Designing a minibinder against an I36 family peptidase inhibitor

The target is a protein of the peptidase inhibitor I36 family from Streptomycetaceae, possibly a single domain of it.

Target sequence: MTAAQRADLQSQVDETLSTTAGGVQISANEIAWNGGEPILTLPLPGQEQAPAASPAARDLMGFSADDATPDVNWHKCPAGGDDNRWYCFYENSNFGGRRLQWNWAHCQDPIAFDDYGFARKASSWVNTTRNIDHWGMKVEVYSTSVRLWVENPWSQVAYVGDSKNDRAMHAFACRL

The starting binder is a helical protein of 80 residues: NEEDELEQLIRQLKILIYLYKKNKEFDEEEFKKVIKKLFEIYKKQGNLEEFFDIIKEIFSDSNFNPVYSFIVYLIYAARR

Predicted starting complex, target first:
Amino acid sequence: MTAAQRADLQSQVDETLSTTAGGVQISANEIAWNGGEPILTLPLPGQEQAPAASPAARDLMGFSADDATPDVNWHKCPAGGDDNRWYCFYENSNFGGRRLQWNWAHCQDPIAFDDYGFARKASSWVNTTRNIDHWGMKVEVYSTSVRLWVENPWSQVAYVGDSKNDRAMHAFACRL
Amino acid sequence: NEEDELEQLIRQLKILIYLYKKNKEFDEEEFKKVIKKLFEIYKKQGNLEEFFDIIKEIFSDSNFNPVYSFIVYLIYAARR
Repeated sequence: MTAAQRADLQSQVDETLSTTAGGVQISANEIAWNGGEPILTLPLPGQEQAPAASPAARDLMGFSADDATPDVNWHKCPAGGDDNRWYCFYENSNFGGRRLQWNWAHCQDPIAFDDYGFARKASSWVNTTRNIDHWGMKVEVYSTSVRLWVENPWSQVAYVGDSKNDRAMHAFACRL
Repeated sequence: NEEDELEQLIRQLKILIYLYKKNKEFDEEEFKKVIKKLFEIYKKQGNLEEFFDIIKEIFSDSNFNPVYSFIVYLIYAARR
């Protein structure tokens, strides 16, 4: 990574930190809120997709070096034990651009994407949770007033479609 | 199906209340529309007790009152 590339990456991180509240930069390309709920990961220079979690992010998420590689390609969305499976939103189709991820349920109050610089950005998504022993997460994504799509456990979508793209404002994540 | 429609309406209601408490921006007409749809579905099912339990939970924060009179009206209409 050149000095110019590093400066541009830092500028993108700084923009997010200045336009949101409570973010903490935890690596060159990662911002965490509320101790890791959520984590935002930016692509490195020249990459279409944000890379896998850094060692700092893995520590925050409680992932050990021994965690197995999953059989399903979750496009870098973290998937550990049943209680440590994440649901992820991607800025671009085909799991590209910035990745924004949560693990906890947000069933009473919605997730507000605007709090993280992600209003109207979600174009693809991954839900690594499994519908087993109440760990499964049903995620519902809304515009201001309309449900746009549902993310069932153990599923992913490479593009939400033209009628729904650029509209996501809120989400609920409820354990099944 | 009706159960899925109820779930969506409750989510929409929670978003409207969240925006009000956070920003003091409140789309009163959309709120009334959502509440009326919820009421009509529960009334059709013969399950208005559930509707009013949901309303009580939502209004458990005593500072939320911009549509209070509309809710009271629905309570009285339901007792006919």

The site on the target combines a strand surface (Lys138, Glu140, Tyr142, His170, Phe172, Cys174), flanking loops (Cys107 to Ala112, Ser143 to Arg147) and the helical residues Asp114 and Asp115. The binder lays its first helix across it. Every structure and outcome here is a prediction, and no binding has been measured. Each variant is built from and compared with the reference, the best design so far. Changes always refer to the binder.

1. Q: What happens with E7K and L19Q, both in the first helix? A: The variant ranks far worse, and the starting design remains the reference. Binder Glu7 forms a salt bridge with target Lys138, while Leu19 only grazes target His170. The variant cannot be placed reliably, so its contacts are unknown. Lysine facing lysine plausibly repels, despite the nearby target Glu140, but L19Q may share the blame.

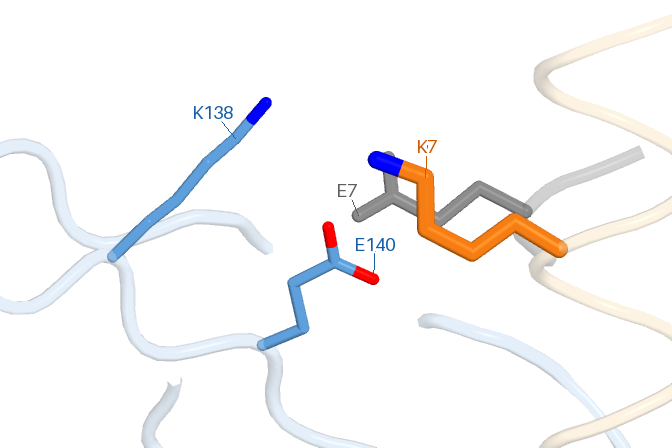
E7K near target Lys138 and Glu140, with the old side chain gray, the new one orange and target residues blue. Dashes in these pictures mark polar contacts in a single prediction; the text counts only contacts that most of the models share.

2. Q: How does Q12T in the first helix fare with E25P in the following loop? A: Computed binding goes up, and this variant becomes the reference. Like glutamine, binder Thr12 rests against target Ser145 and hydrogen-bonds to its backbone. Position 25 makes no lasting contact as either residue. Binder Lys24 gains salt bridges to target Asp114 and Asp115, while binder Lys22 loses its bridge to Asp115. Proline may stiffen the loop and position Lys24, though neither change is tested alone.

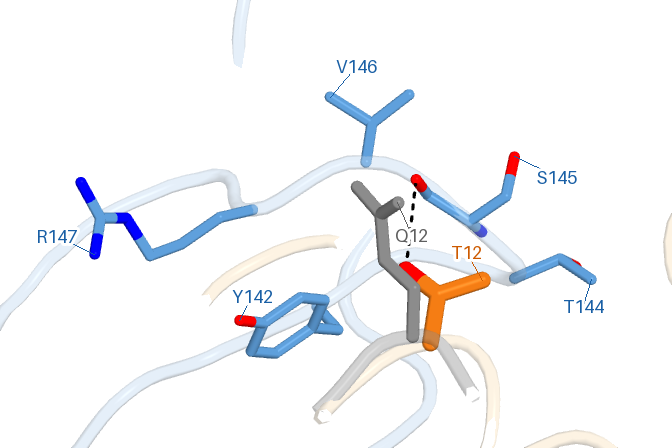
Q12T beside target Tyr142, Ser145 and Arg147.

3. Q: What do the neighboring changes R11H and T12I do? A: The modelled interaction gets stronger, and both carry forward into a new reference. Binder His11 trades arginine's salt bridge with target Glu140 for hydrogen bonds to Glu140 and Tyr142, still lying against Tyr142 and Phe172. Ile12 gives up the hydrogen bond to target Ser145 but adds packing on Tyr142. Binder Lys14 now reaches the backbone of target Cys107, Glu7 packs against Glu140, and Lys24 releases Asp115. A compact polar ring may suit this partly acidic, partly aromatic patch, although the pair cannot be separated here.

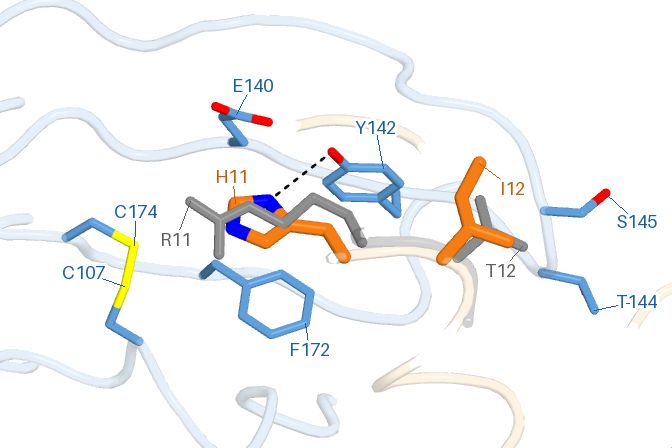
R11H and T12I among target Glu140, Tyr142, Ser145 and Phe172.

4. Q: What about K14Y, with L74V in the fourth helix? A: The ranking is about the same, so the reference stays. Binder Tyr14 keeps lysine's packing against target Gln108 and Phe172 but loses the hydrogen bond to Cys107, which suggests that bond is dispensable. Position 74 has no stable target contact, and the Lys24 bridge to target Asp115 returns.

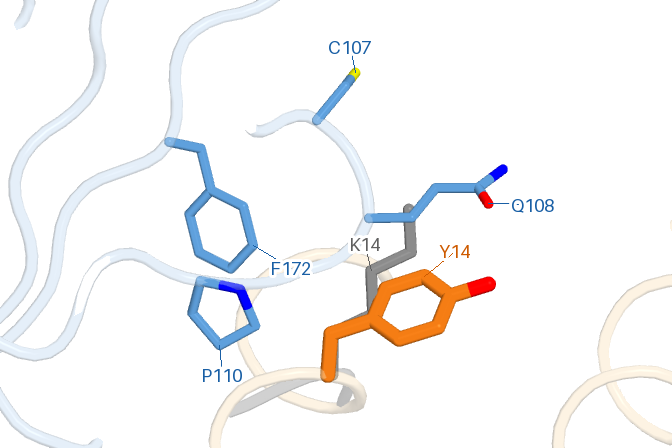
K14Y beside target Cys107, Gln108 and Phe172.

5. Q: And if K14Y is paired with H11Y? A: Computed binding goes down, and the pair is dropped. Binder Tyr11 touches target Glu140, Tyr142, Phe172 and Cys174 but makes neither of histidine's hydrogen bonds, and binder Glu7 stops packing on Glu140. Tyr14 behaves as in variant 4, where it is tolerated, so H11Y is the likelier cause.

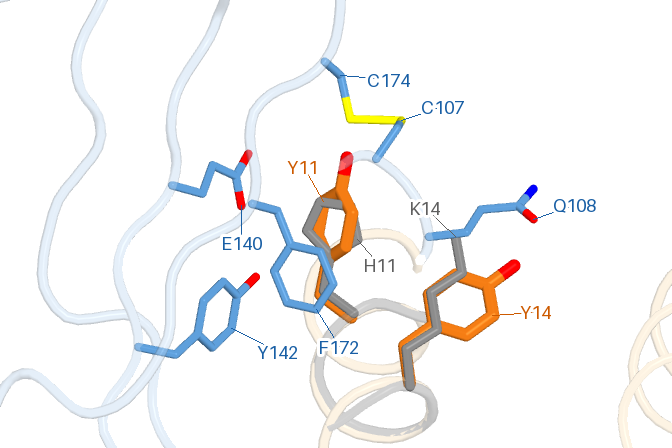
H11Y and K14Y with target Gln108, Glu140, Tyr142 and Phe172.

6. Q: What follows from I12T, with R79P near the binder's end? A: Predicted binding holds roughly level, leaving the reference in place. Binder Thr12 keeps contact with target Ser145 and loses Tyr142, while position 79 has no lasting contact. Binder Glu7 gains a salt bridge to target Arg147, and Glu30 settles against Ser145. Isoleucine's extra packing appears to matter little.

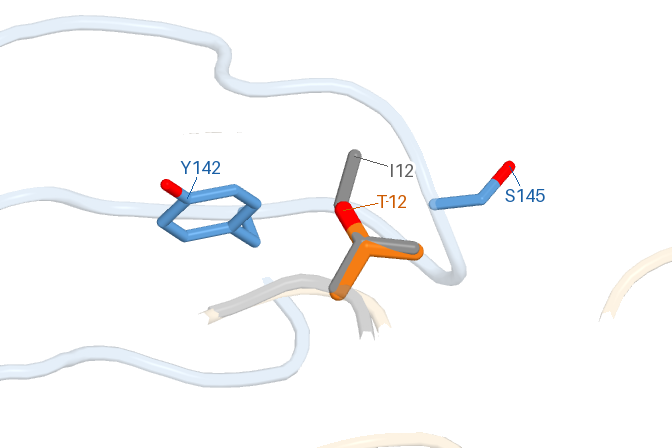
I12T next to target Tyr142 and Ser145.

7. Q: How does H11Y do alongside E40I in the second helix? A: This variant ranks worse and is set aside. Position 40 engages the target neither before nor after. Binder Tyr11 again exchanges hydrogen bonds for broader packing, while Glu7 and Lys14 lose packing on target Glu140 and Gln108, respectively. The larger ring may nudge its neighbors out of place.

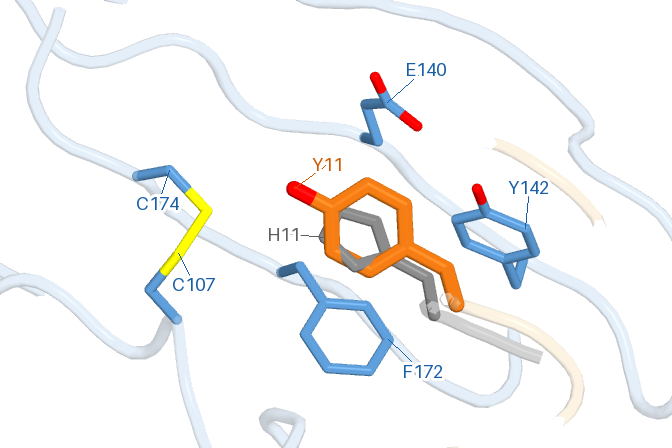
H11Y facing target Glu140, Tyr142, Phe172 and Cys174.

8. Q: What is the effect of H11Y with L16F, both in the first helix? A: The modelled interaction gets weaker, so neither is kept. Binder Phe16 reaches target Thr144, where leucine has no steady contact. Tyr11 still lacks histidine's hydrogen bonds, however, and Glu7 and Lys14 lose the same packing as before. Touching more of the target does not guarantee a better ranking.

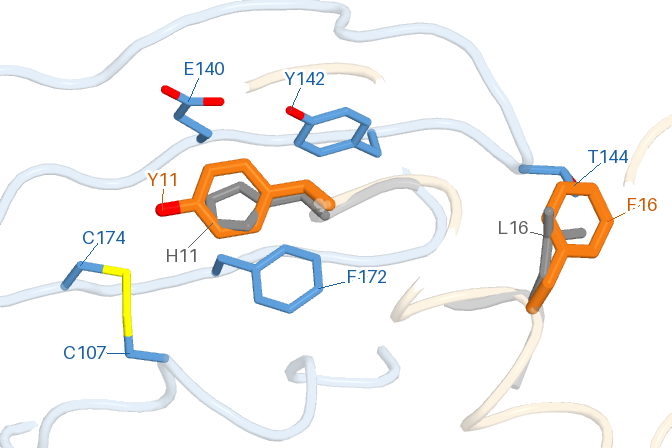
H11Y and L16F with target Glu140, Tyr142, Thr144 and Phe172.

9. Q: Where does H11Y with Y18S, further along that helix, land? A: The pair is expected to hurt, and the reference stands. Binder Tyr18 covers target Pro110 and Ala112 and hydrogen-bonds to Asp115. The short Ser18 retains only Pro110, and binder Lys22 bridges to Asp115 instead. Tyr11 repeats its earlier losses, and since its other variants also rank worse, the cost of Y18S itself is unclear.

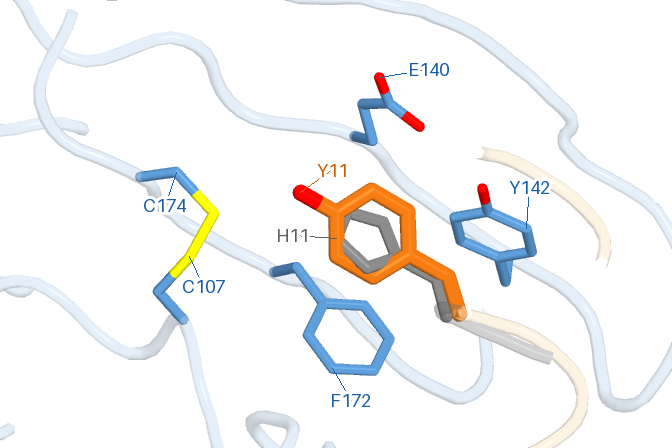
H11Y amid target Cys107, Glu140, Tyr142 and Phe172.

10. Q: What do D4Y and K14T do in the first helix? A: Computed binding goes down sharply, and both are discarded. Binder Asp4 forms a salt bridge with target Arg147, whereas Tyr4 finds no stable partner. Thr14 touches target Pro110 and Phe172 but loses Cys107 and Gln108. Binder Ile15 also slips off Pro110, and Glu7 off Glu140. The missing charge pair, the shorter side chain at 14, or both could be responsible.

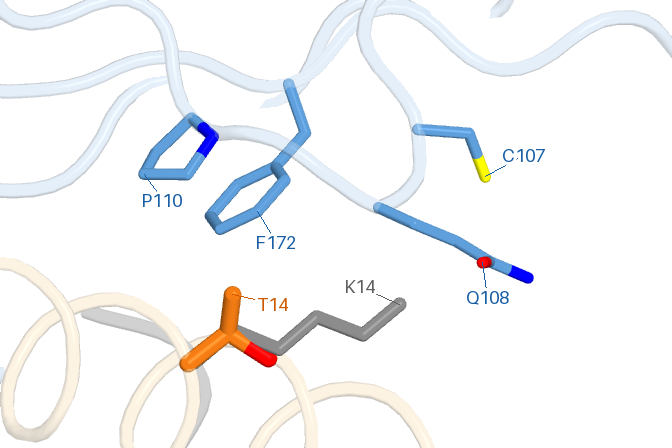
K14T near target Cys107, Gln108, Pro110 and Phe172.

11. Q: How does I12T fare when combined with L74V? A: The ranking hardly moves, and the reference is retained. Binder Thr12 again keeps target Ser145 without Tyr142, and Val74 makes no lasting contact. With variant 6, this suggests that His11 supplies most of the gain in variant 3. The Lys24 bridge to target Asp115 reappears, but it occurs in worse variants too, so it seems a poor guide.

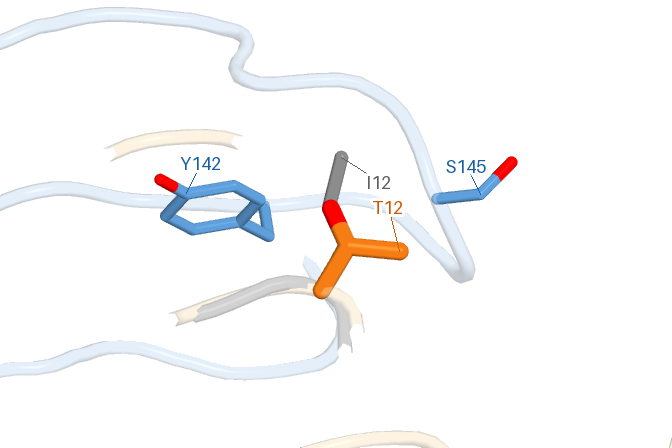
I12T with target Tyr142 and Ser145 alongside.

12. Q: What comes of the adjacent changes Y18E and L19F? A: The variant ranks far worse and is not carried forward. No trustworthy binding arrangement emerges. Glutamate removes the binder ring that covers target Pro110 and Ala112, and would bring negative charge toward Asp115. Phe19 might also crowd target His170, which leucine just brushes. Either explanation is an inference.

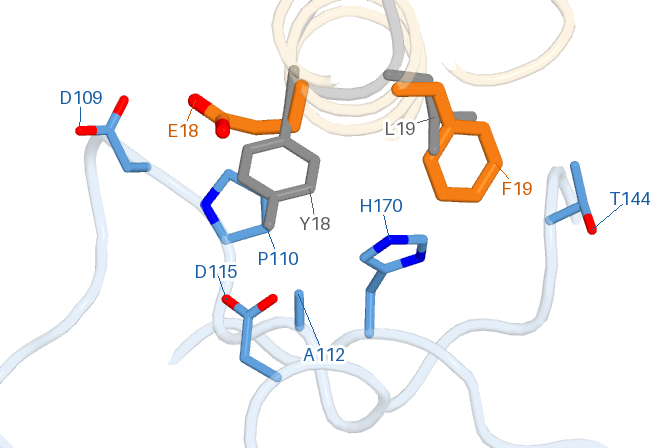
Y18E and L19F laid onto the reference's pose, near target Pro110, Ala112, Asp115 and His170.

13. Q: What about L19M, with E57R in the third helix? A: Computed binding is essentially unchanged, as is the reference. Binder Met19 brushes target His170 just as leucine does, and Arg57 loses glutamate's faint contact with target Gln108. Both positions are peripheral, and flexible, nonpolar methionine appears an adequate substitute for leucine.

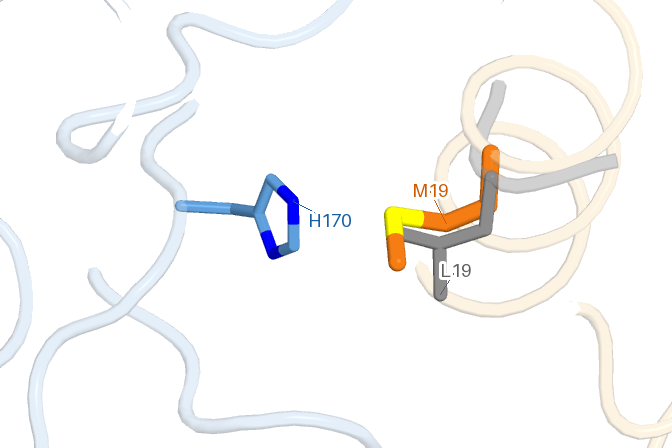
L19M beside target His170.

14. Q: How do H11V and E30V, in the first and second helices, turn out? A: The modelled interaction gets much weaker, and the variant is dropped. Its position on the target is too uncertain to assign contacts. Valine cannot supply binder His11's hydrogen bonds to target Glu140 and Tyr142, and offers less surface to Phe172. Binder Glu30 only skims target Ser145, making H11V the more probable cause.

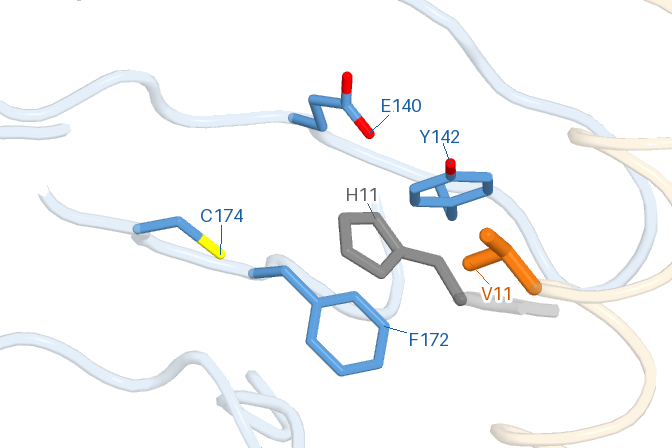
H11V opposite target Glu140, Tyr142, Phe172 and Cys174.

15. Q: What happens with Q8E and I15T in the first helix? A: Predicted binding falls steeply, so the reference stays. The variant has no dependable placement. In the reference, binder Gln8 lies against target Arg147, and Ile15 nestles among Pro110, Tyr142, His170 and Phe172. Glutamate could complement arginine, so the smaller, polar threonine in that largely hydrophobic spot is the stronger suspect, though it is not isolated.

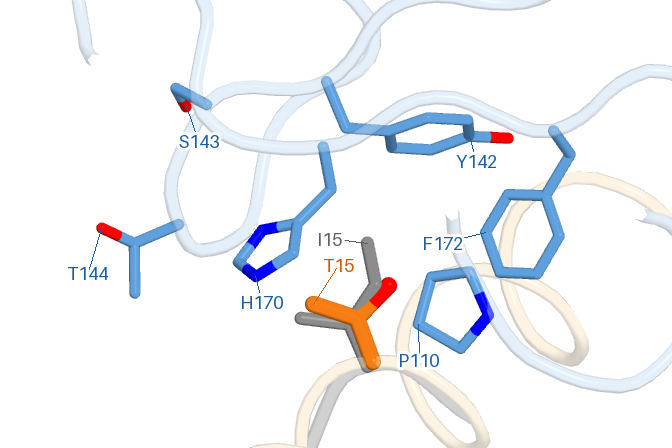
I15T laid onto the reference's pose, among target Pro110, Tyr142, His170 and Phe172.

The best design overall is variant 3, which differs from the start by R11H, Q12I and E25P. It ranks far better than the start, and its interface is predicted with confidence.

Final sequence: NEEDELEQLIHILKILIYLYKKNKPFDEEEFKKVIKKLFEIYKKQGNLEEFFDIIKEIFSDSNFNPVYSFIVYLIYAARR

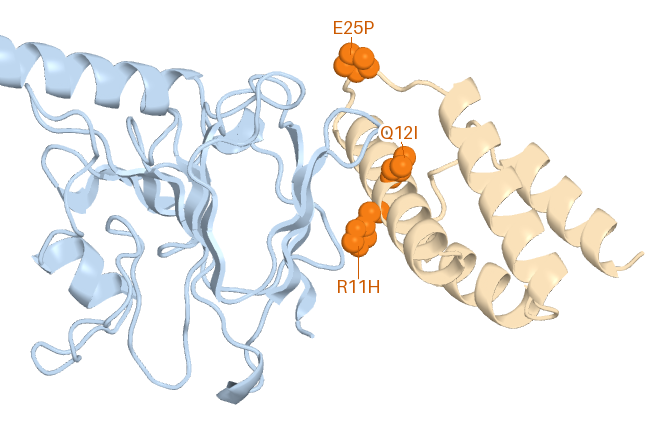
The final complex, with the target pale blue, the binder pale orange and side chains that differ from the start as orange spheres.

The predictions favor a binder whose first helix carries the interface. The clearest preference is histidine at 11, hydrogen-bonding to target Glu140 and Tyr142. Around it, they favor hydrophobic Ile15 against the target's rings, Tyr18 over Pro110 and Ala112, and acidic residues at 4 and 7 facing Arg147 and Lys138, although these preferences rest on paired changes. Position 14 accepts lysine or tyrosine against target Gln108 and Phe172, position 12 isoleucine or threonine, and position 19 leucine or methionine. The binder loop with Pro25 and Lys24, which pairs with target Asp114, is worth keeping.

The predictions argue against tyrosine at 11 and, less certainly, valine there. They also suggest avoiding positive charge at 7, negative charge at 18, loss of the acid at 4, threonine at 14 or 15, and glutamine or phenylalanine at 19.